# Side-chain requirements of a minibinder against a putative pterin-4-alpha-carbinolamine dehydratase

The target is a putative pterin-4-alpha-carbinolamine dehydratase, with this sequence: MAERLTTEARKQALGGIPDWTEVSGRDAIGKTFVFKDFNEAFGFMTRAALVAEKMDHHPEWRNVYKTVEVVLSTHDAGGVTALDIELARAMNAIAKLTPG

Its binding site combines a helical face with the edge of a neighbouring strand. The face is largely nonpolar, formed by F38, F42, M45, T46, A49 and L50, with N39 at one end and the charged E53 and K54 at the other. Alongside it, the stretch from W61 to Y65 offers aromatic side chains and hydrogen-bonding partners.

The starting design is a 93-residue minibinder: HKLYRAFIDVIDDVDRREYTIAAVFKDAETGEVVDVEREKVKYDPIELGDGVDRILRLFRSLIPSDADMEMFMKIYRVKGGRVSSISVYGYWR

The predicted pose of the binder on its target:
């Protein structure tokens, strides 16, 4: 049962995940990943989906061409939890292996 | 622009440590099947990504350069007789 992070805890967690920011008007975090081409973007999503499914925690995401827009929040908790931070960290790691 | 659709199923068999990719490529307007691909891949997420990429590039090569492709992928995780899944959507224009 994941709990919604306090504002302070979320701030500290965001410091550890580059380029993730708070989504305006929501208790959520977001990042836009830009890759070299569609294939690298979709390959990133494929690998991130494996992690998301293993965690039983899925992102809100949208791909068009080389761009993947991601929003993370835990609906059952009403906001950002440690699961969102963990998935964001994994996505950053996967993206490093797929240079854009 | 003309639209084509790829429907991709990935089976992540955790117990057997095996990925299987099964994909069907269709003309979105007529529903005609353009191609069908099946592939088993080493149990490595990088190899899975490369396998999906190979199939999508093949599908892309079968249609006009200015056509759009939609991708509907579903990754099934199978472990100990239990199945869960995640859907992934992509658009290649």
């Amino acid at each position: 049962m994941a709990e919604r992070l306090t504002t302070e805890a979320r701030k500290q967690a965001l410091g550890g995940i580059p380029d993730w920011t708070e989504v305006s008007g929501r208790d959520a975090i977001g990042k836009t990943f830009v890759f070299k081409d569609f294939n690298e973007a979709f390959g990133f999503m494929t690998r991130a989906a494996l992690v998301a499914e293993k965690m039983d925690h899925h992102p809100e995401w949208r791909n068009v061409y080389k761009t993947v827009e991601v929003v993370l929040s835990t609906h059952d908790a009403g906001g950002v939890t440690a699961l969102d931070i963990e998935l964001a960290r994994a996505m950053n790691a996967i993206a490093k292996l797929t240079p854009g | 622009h003309k639209l084509y659709r790829a429907f991709i199923d990935v089976i992540d068999d955790v117990d057997r440590r095996e990925y299987t990719i099964a994909a069907v490529f269709k003309d979105a307007e007529t529903g005609e099947v353009v191609d069908v691909e099946r592939e088993k891949v080493k149990y490595d997420p990088i190899e899975l990504g490369d396998g999906v990429d190979r199939i999508l590039r093949l599908f892309r090569s079968l249609i006009p350069s200015d056509a759009d492709m939609e991708m509907f992928m579903k990754i099934y995780r199978v472990k100990g007789g239990r199945v869960s899944s995640i859907s992934v959507y992509g658009y290649w224009r």

The binder meets the helical face mainly through helix 1 and strand 4, while strand 5 runs from target E53 to target Y65. All structures and binding outcomes here come from computational predictions of the complex, not from measurement. Each mutant is compared with the baseline, the best design up to that point.

## 1. D53N

In silico, the D53N mutant's affinity improves over the starting design. In helix 1, binder D53 already rests against target N39 and hydrogen-bonds to it. Asparagine keeps these interactions and adds a hydrogen bond to the N39 backbone, plausibly because its amide can donate a hydrogen where a carboxylate cannot. Elsewhere, binder W92 gains contact with target Y65. This mutant becomes the baseline.

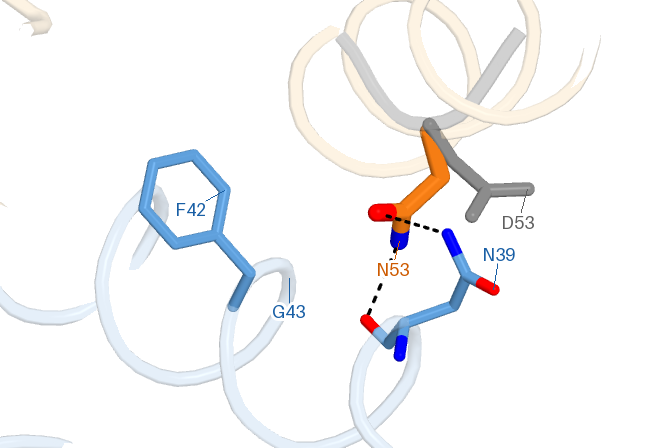
The D53N swap beside target N39, F42 and G43, with the old side chain in gray, the new one in orange and target residues in blue. Here and below, any dashes link polar atoms that lie close in one sampled model; the description keeps to bonds found in a majority of the models.

## 2. D12A

Probably, D12A leaves the binder holding the target less tightly. Binder D12, on strand 2, lies against target L50, whereas the shorter alanine makes no lasting contact. The hydrogen bond from the binder's S85 backbone to target E53 also disappears. Reach may matter more than hydrophobicity at this position, and D12 is retained.

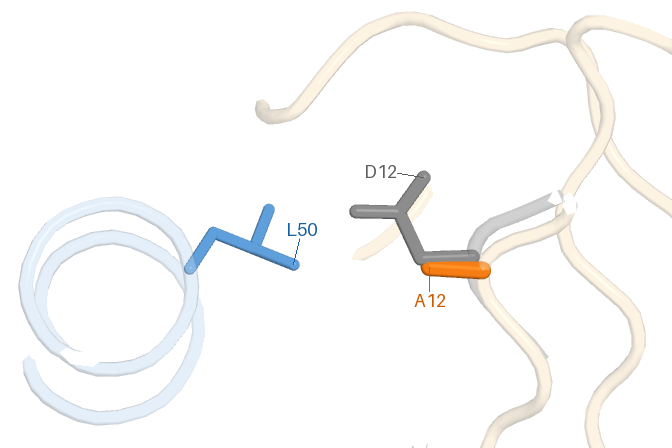
The D12A swap beside target L50.

## 3. W92L

Introduced into the binder, W92L gives a predicted affinity that is severely compromised. Tryptophan at this strand 5 position touches target F38 and Y65, but so does leucine, so the contact partners alone do not explain the loss. The broad indole ring may cover these aromatic residues more fully than a small branched chain can. The baseline keeps W92.

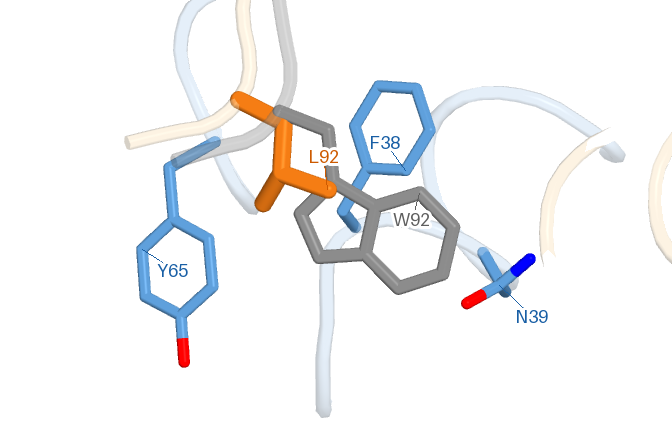
The W92L swap with target F38, N39 and Y65.

## 4. R57K

The R57K mutant's computed affinity improves over the baseline. Arginine and lysine both lean on target N39 from helix 1, and both carry a positive charge. Lysine's smaller head group might sit more easily here, but the contacts show no clear cause for the gain. The baseline is now D53N+R57K.

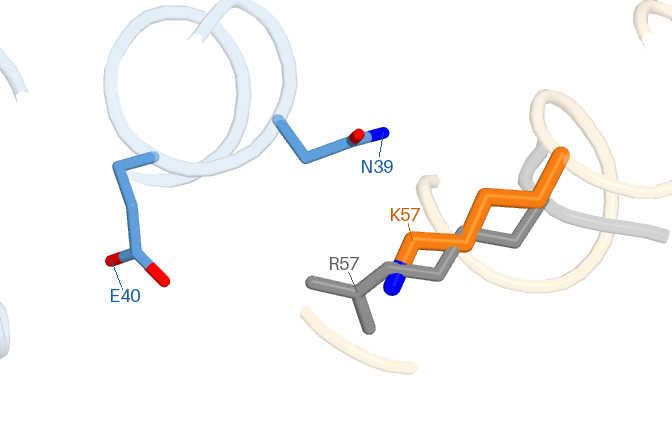
The R57K swap near target N39 and E40.

## 5. L48F

L48F is expected to leave the binder attached less tightly. Binder L48, in helix 1, sits against target T46 and L50, and phenylalanine reaches the same residues. With no new partner gained, the rigid ring may simply fit this patch less well than leucine. The swap is dropped.

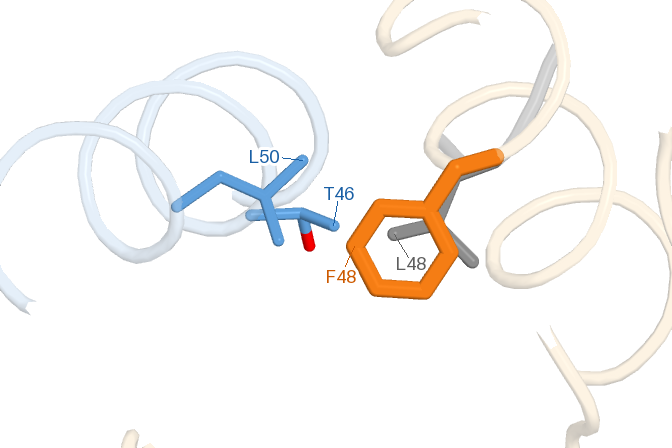
The L48F swap against target T46 and L50.

## 6. I46G

With I46G, modelled affinity is heavily compromised. Binder I46 only grazes target R47, yet the glycine mutant cannot be placed reliably on the target. Losing so marginal a contact seems an insufficient cause. Glycine more likely destabilises helix 1, which presents several interface residues. I46 stays.

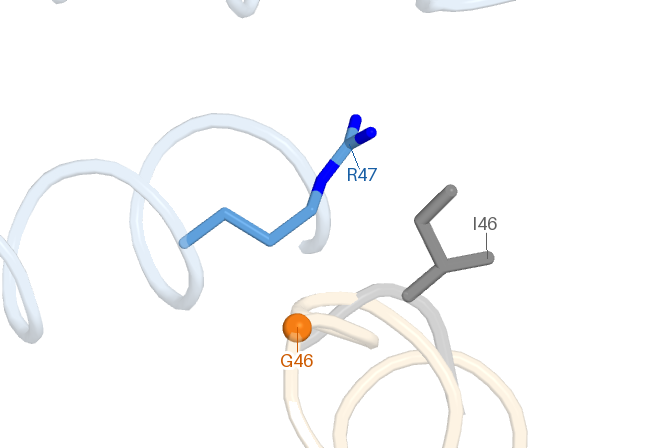
The I46G swap near target R47, with the mutant superimposed on the baseline pose.

## 7. K57L+M73L+I86F

In silico, the affinity of K57L+M73L+I86F declines steeply relative to the baseline. Before the swaps, binder K57 touches target N39, M73 on strand 4 covers target F42 and T46, and I86 on strand 5 nestles among target A49, E53 and H58. Afterwards, no dependable bound arrangement emerges. Phenylalanine could crowd the space that isoleucine fills, but the effects cannot be separated, and none of the swaps is kept.

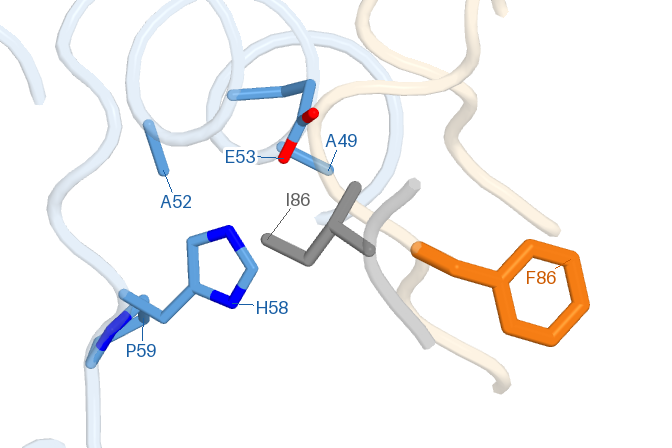
The I86F swap among target A49, A52, E53, H58 and P59, with the mutant overlaid on the baseline pose.

## 8. R17E+N53T+R60K

R17E+N53T+R60K is predicted to leave the binder holding the target far less tightly. Binder positions 17, on strand 2, and 60, in helix 1, have no persistent target contact before or after. Threonine at position 53 still touches target N39 but lacks asparagine's hydrogen bonds to it. That loss is the most visible explanation, although indirect effects, such as those of the charge reversal at 17, remain possible. The baseline is unchanged.

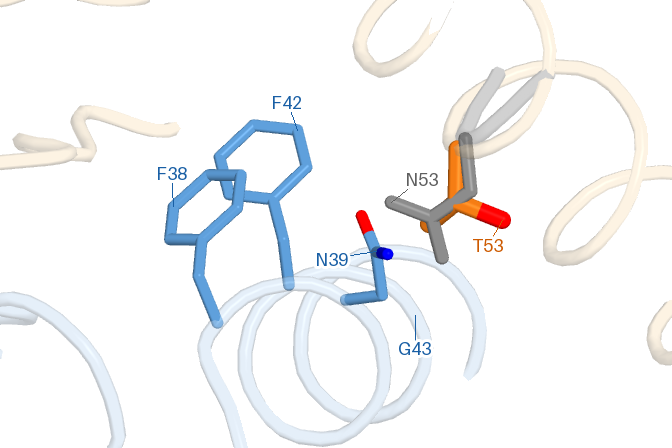
The N53T swap with target F38, N39, F42 and G43.

## 9. L48Y

Introduced into helix 1, L48Y gives a computed affinity that is greatly reduced. Where leucine fits against target T46 and L50, the tyrosine mutant yields no trustworthy complex. Together with L48F, this suggests that an aromatic ring suits the position poorly, and that a hydroxyl near target L50 may add a further cost. Leucine remains.

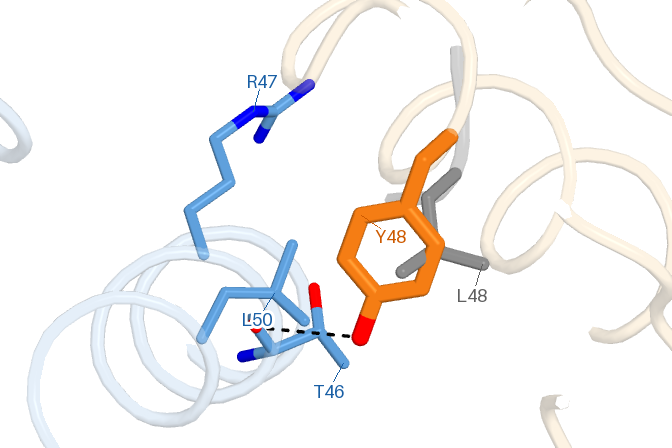
The L48Y swap beside target T46, R47 and L50.

## 10. R77P

The R77P mutant's modelled affinity falls far below the baseline. Binder R77, on strand 4, lies along target E53 and K54; with proline, the binder's placement becomes uncertain. Proline removes both the long charged side chain and the backbone amide hydrogen, so it may distort the strand as well as shorten its reach. The swap is discarded.

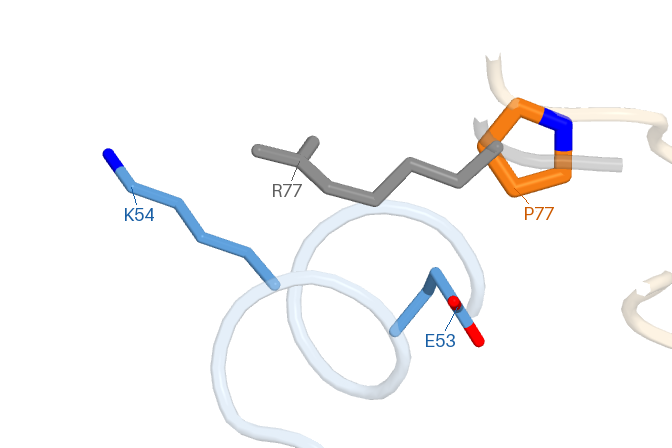
The R77P swap next to target E53 and K54.

## 11. M71R+S87N+G90Q

By prediction, M71R+S87N+G90Q leaves the binder much more weakly attached. Binder M71, on strand 4, contacts target F38 and F42. On strand 5, S87 skims target W61, and G90 skims target F42 and N63. The mutant has no reliable binding geometry to compare with these. A charge placed against the phenylalanines is a plausible liability, as is added bulk at 90, but neither is isolated here. The baseline stands.

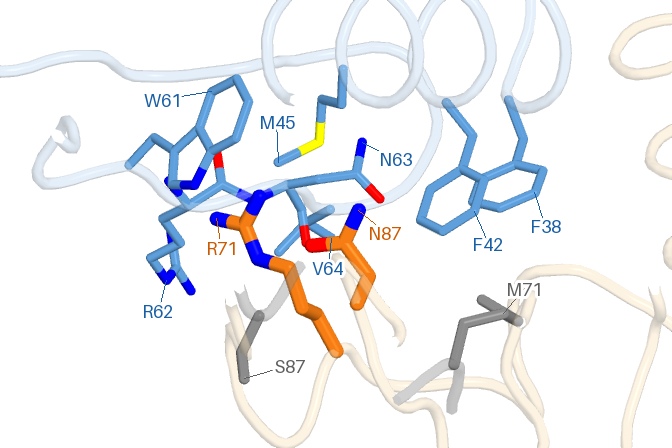
The M71R and S87N swaps with target F38, F42, M45 and W61 to V64, the mutant being superimposed on the baseline pose.

## 12. K57L+S85R+Y91I

Together, K57L+S85R+Y91I give a predicted affinity that is badly compromised. The binder shifts on the target, and position 57 trades its contact with target N39 for a faint one with target T46. Binder R85 forms a salt bridge with target D56, replacing the backbone hydrogen bond from S85 to target E53. Binder I91 rests on target R62, without the backbone hydrogen bonds that Y91 makes to target N63 and Y65.

Binder N53 also loses its hydrogen bonds to target N39, and binder L48 parts from target L50. The new salt bridge apparently cannot repay losses spread across the interface. None of these swaps is carried forward.

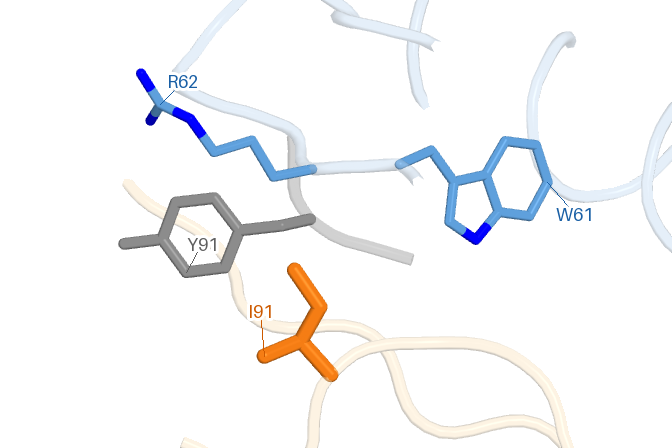
The Y91I swap near target W61 and R62, with the baseline binder overlaid on the mutant's pose.

## 13. G90H

In silico, the G90H mutant's affinity declines sharply. Binder G90 makes only glancing contact with target F42 and N63, and histidine leaves no convincing bound model. Glycine may be valuable because it takes up so little room, letting strand 5 approach the target closely. G90 is kept.

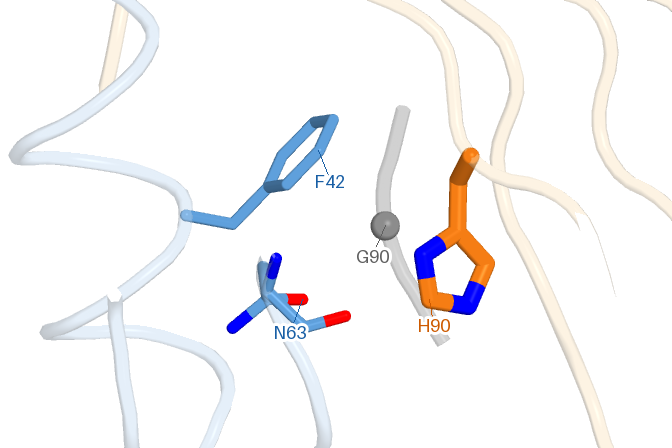
The G90H swap by target F42 and N63, with the mutant placed in the baseline pose.

## 14. I75P+R77K+R93E

I75P+R77K+R93E is expected to leave the binder gripping the target far less tightly. In the baseline, binder I75 meets target L50, R77 meets target E53 and K54, and the terminal R93 brushes target Y65. The mutant's position is too uncertain for contacts to be assigned. Proline in strand 4 is a likely cause, by analogy with R77P, though the other swaps may contribute. All are set aside.

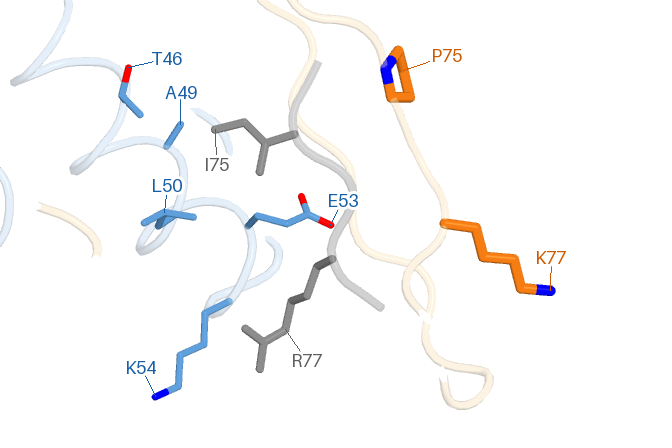
The I75P and R77K swaps with target T46, A49, L50, E53 and K54, the mutant being overlaid on the baseline pose.

## 15. W92M

Introduced into strand 5, W92M gives a modelled affinity that is strongly diminished. In this baseline, binder W92 spans target F38, N39 and Y65, while methionine retains only F38. As with leucine, hydrophobic character alone seems no substitute for a large, flat ring. W92 stays.

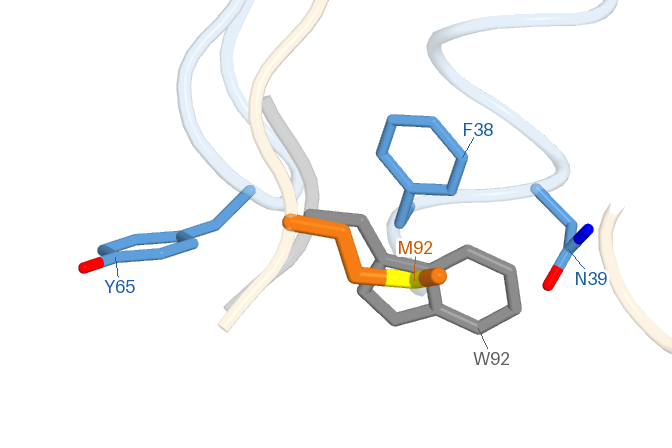
The W92M swap with target F38, N39 and Y65.

## 16. K57R+M71V+Y91F

The computed affinity of K57R+M71V+Y91F improves over the baseline. Binder R57 touches target N39 as lysine does, and V71 preserves methionine's contacts with target F38 and F42. Binder F91 keeps backbone pairing with target Y65 and a hydrogen bond to target N63, and it gains contact with target V64. Its backbone-to-backbone bond with N63 is lost, as is the contact between binder L56 and target F38.

Valine's preference for strands and the new nonpolar contact at 91 could both help, but no swap can be credited alone. In particular, the result does not show that arginine beats lysine at 57, where the single swap favors lysine. This mutant becomes the baseline.

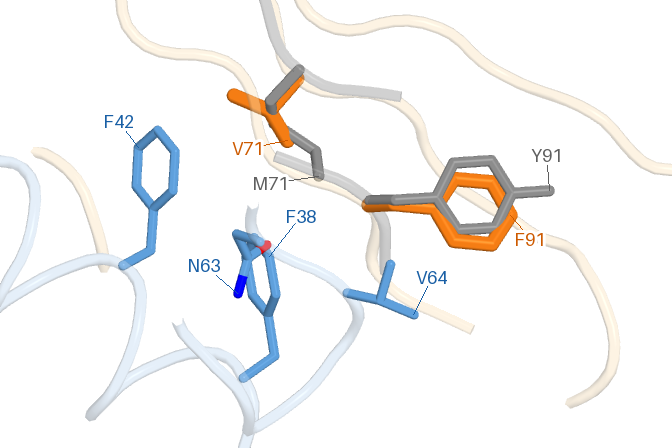
The Y91F and M71V swaps with target F38, F42, N63 and V64.

## The resulting design and what the target favors

The best design overall carries D53N+M71V+Y91F, with position 57 back at its original arginine. It ranks far above the start in predicted binding, and its interface is modelled with confidence.

Its sequence is: HKLYRAFIDVIDDVDRREYTIAAVFKDAETGEVVDVEREKVKYDPIELGDGVNRILRLFRSLIPSDADMEVFMKIYRVKGGRVSSISVYGFWR

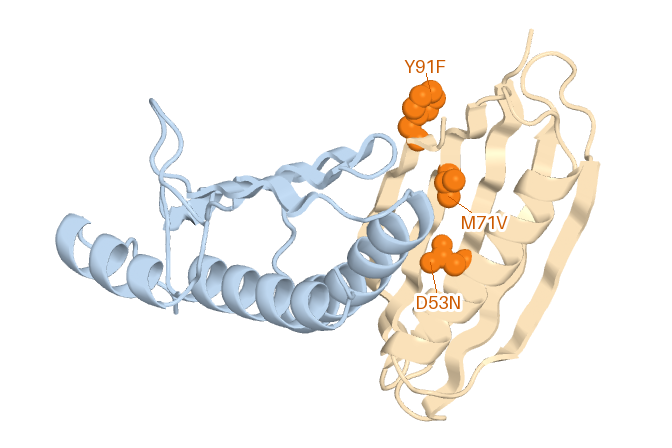
The whole final complex, with the target in pale blue, the binder in pale orange and side chains that differ from the start as orange spheres.

The predictions favor a binder that covers the target's helical face with mostly aliphatic side chains. Binder V52, L56, V71, M73 and V88 gather around target F42, and binder I86 sits against target A49. Binder P45, L48 and I75 cover target L50, joined by binder Y19 and D12. Leucine is preferred to an aromatic ring at 48, and aspartate to alanine at 12.

Around this core, the models favor asparagine at binder position 53 for hydrogen bonding to target N39, with lysine or arginine nearby at 57. At the other end, binder R77, S84 and S85 engage target E53. Strand 5 fares best with glycine at 90, an aromatic residue at 91 whose backbone bonds to target N63 and Y65, and tryptophan at 92 spanning target F38 and Y65.

The predictions argue against glycine at binder position 46, proline in strand 4, bulk at 90 and smaller nonaromatic residues at 92. Less certainly, because the evidence comes from combined swaps, they also disfavor a charge at 71, a ring at 86, and gaining a salt bridge at the expense of the existing hydrogen bonds.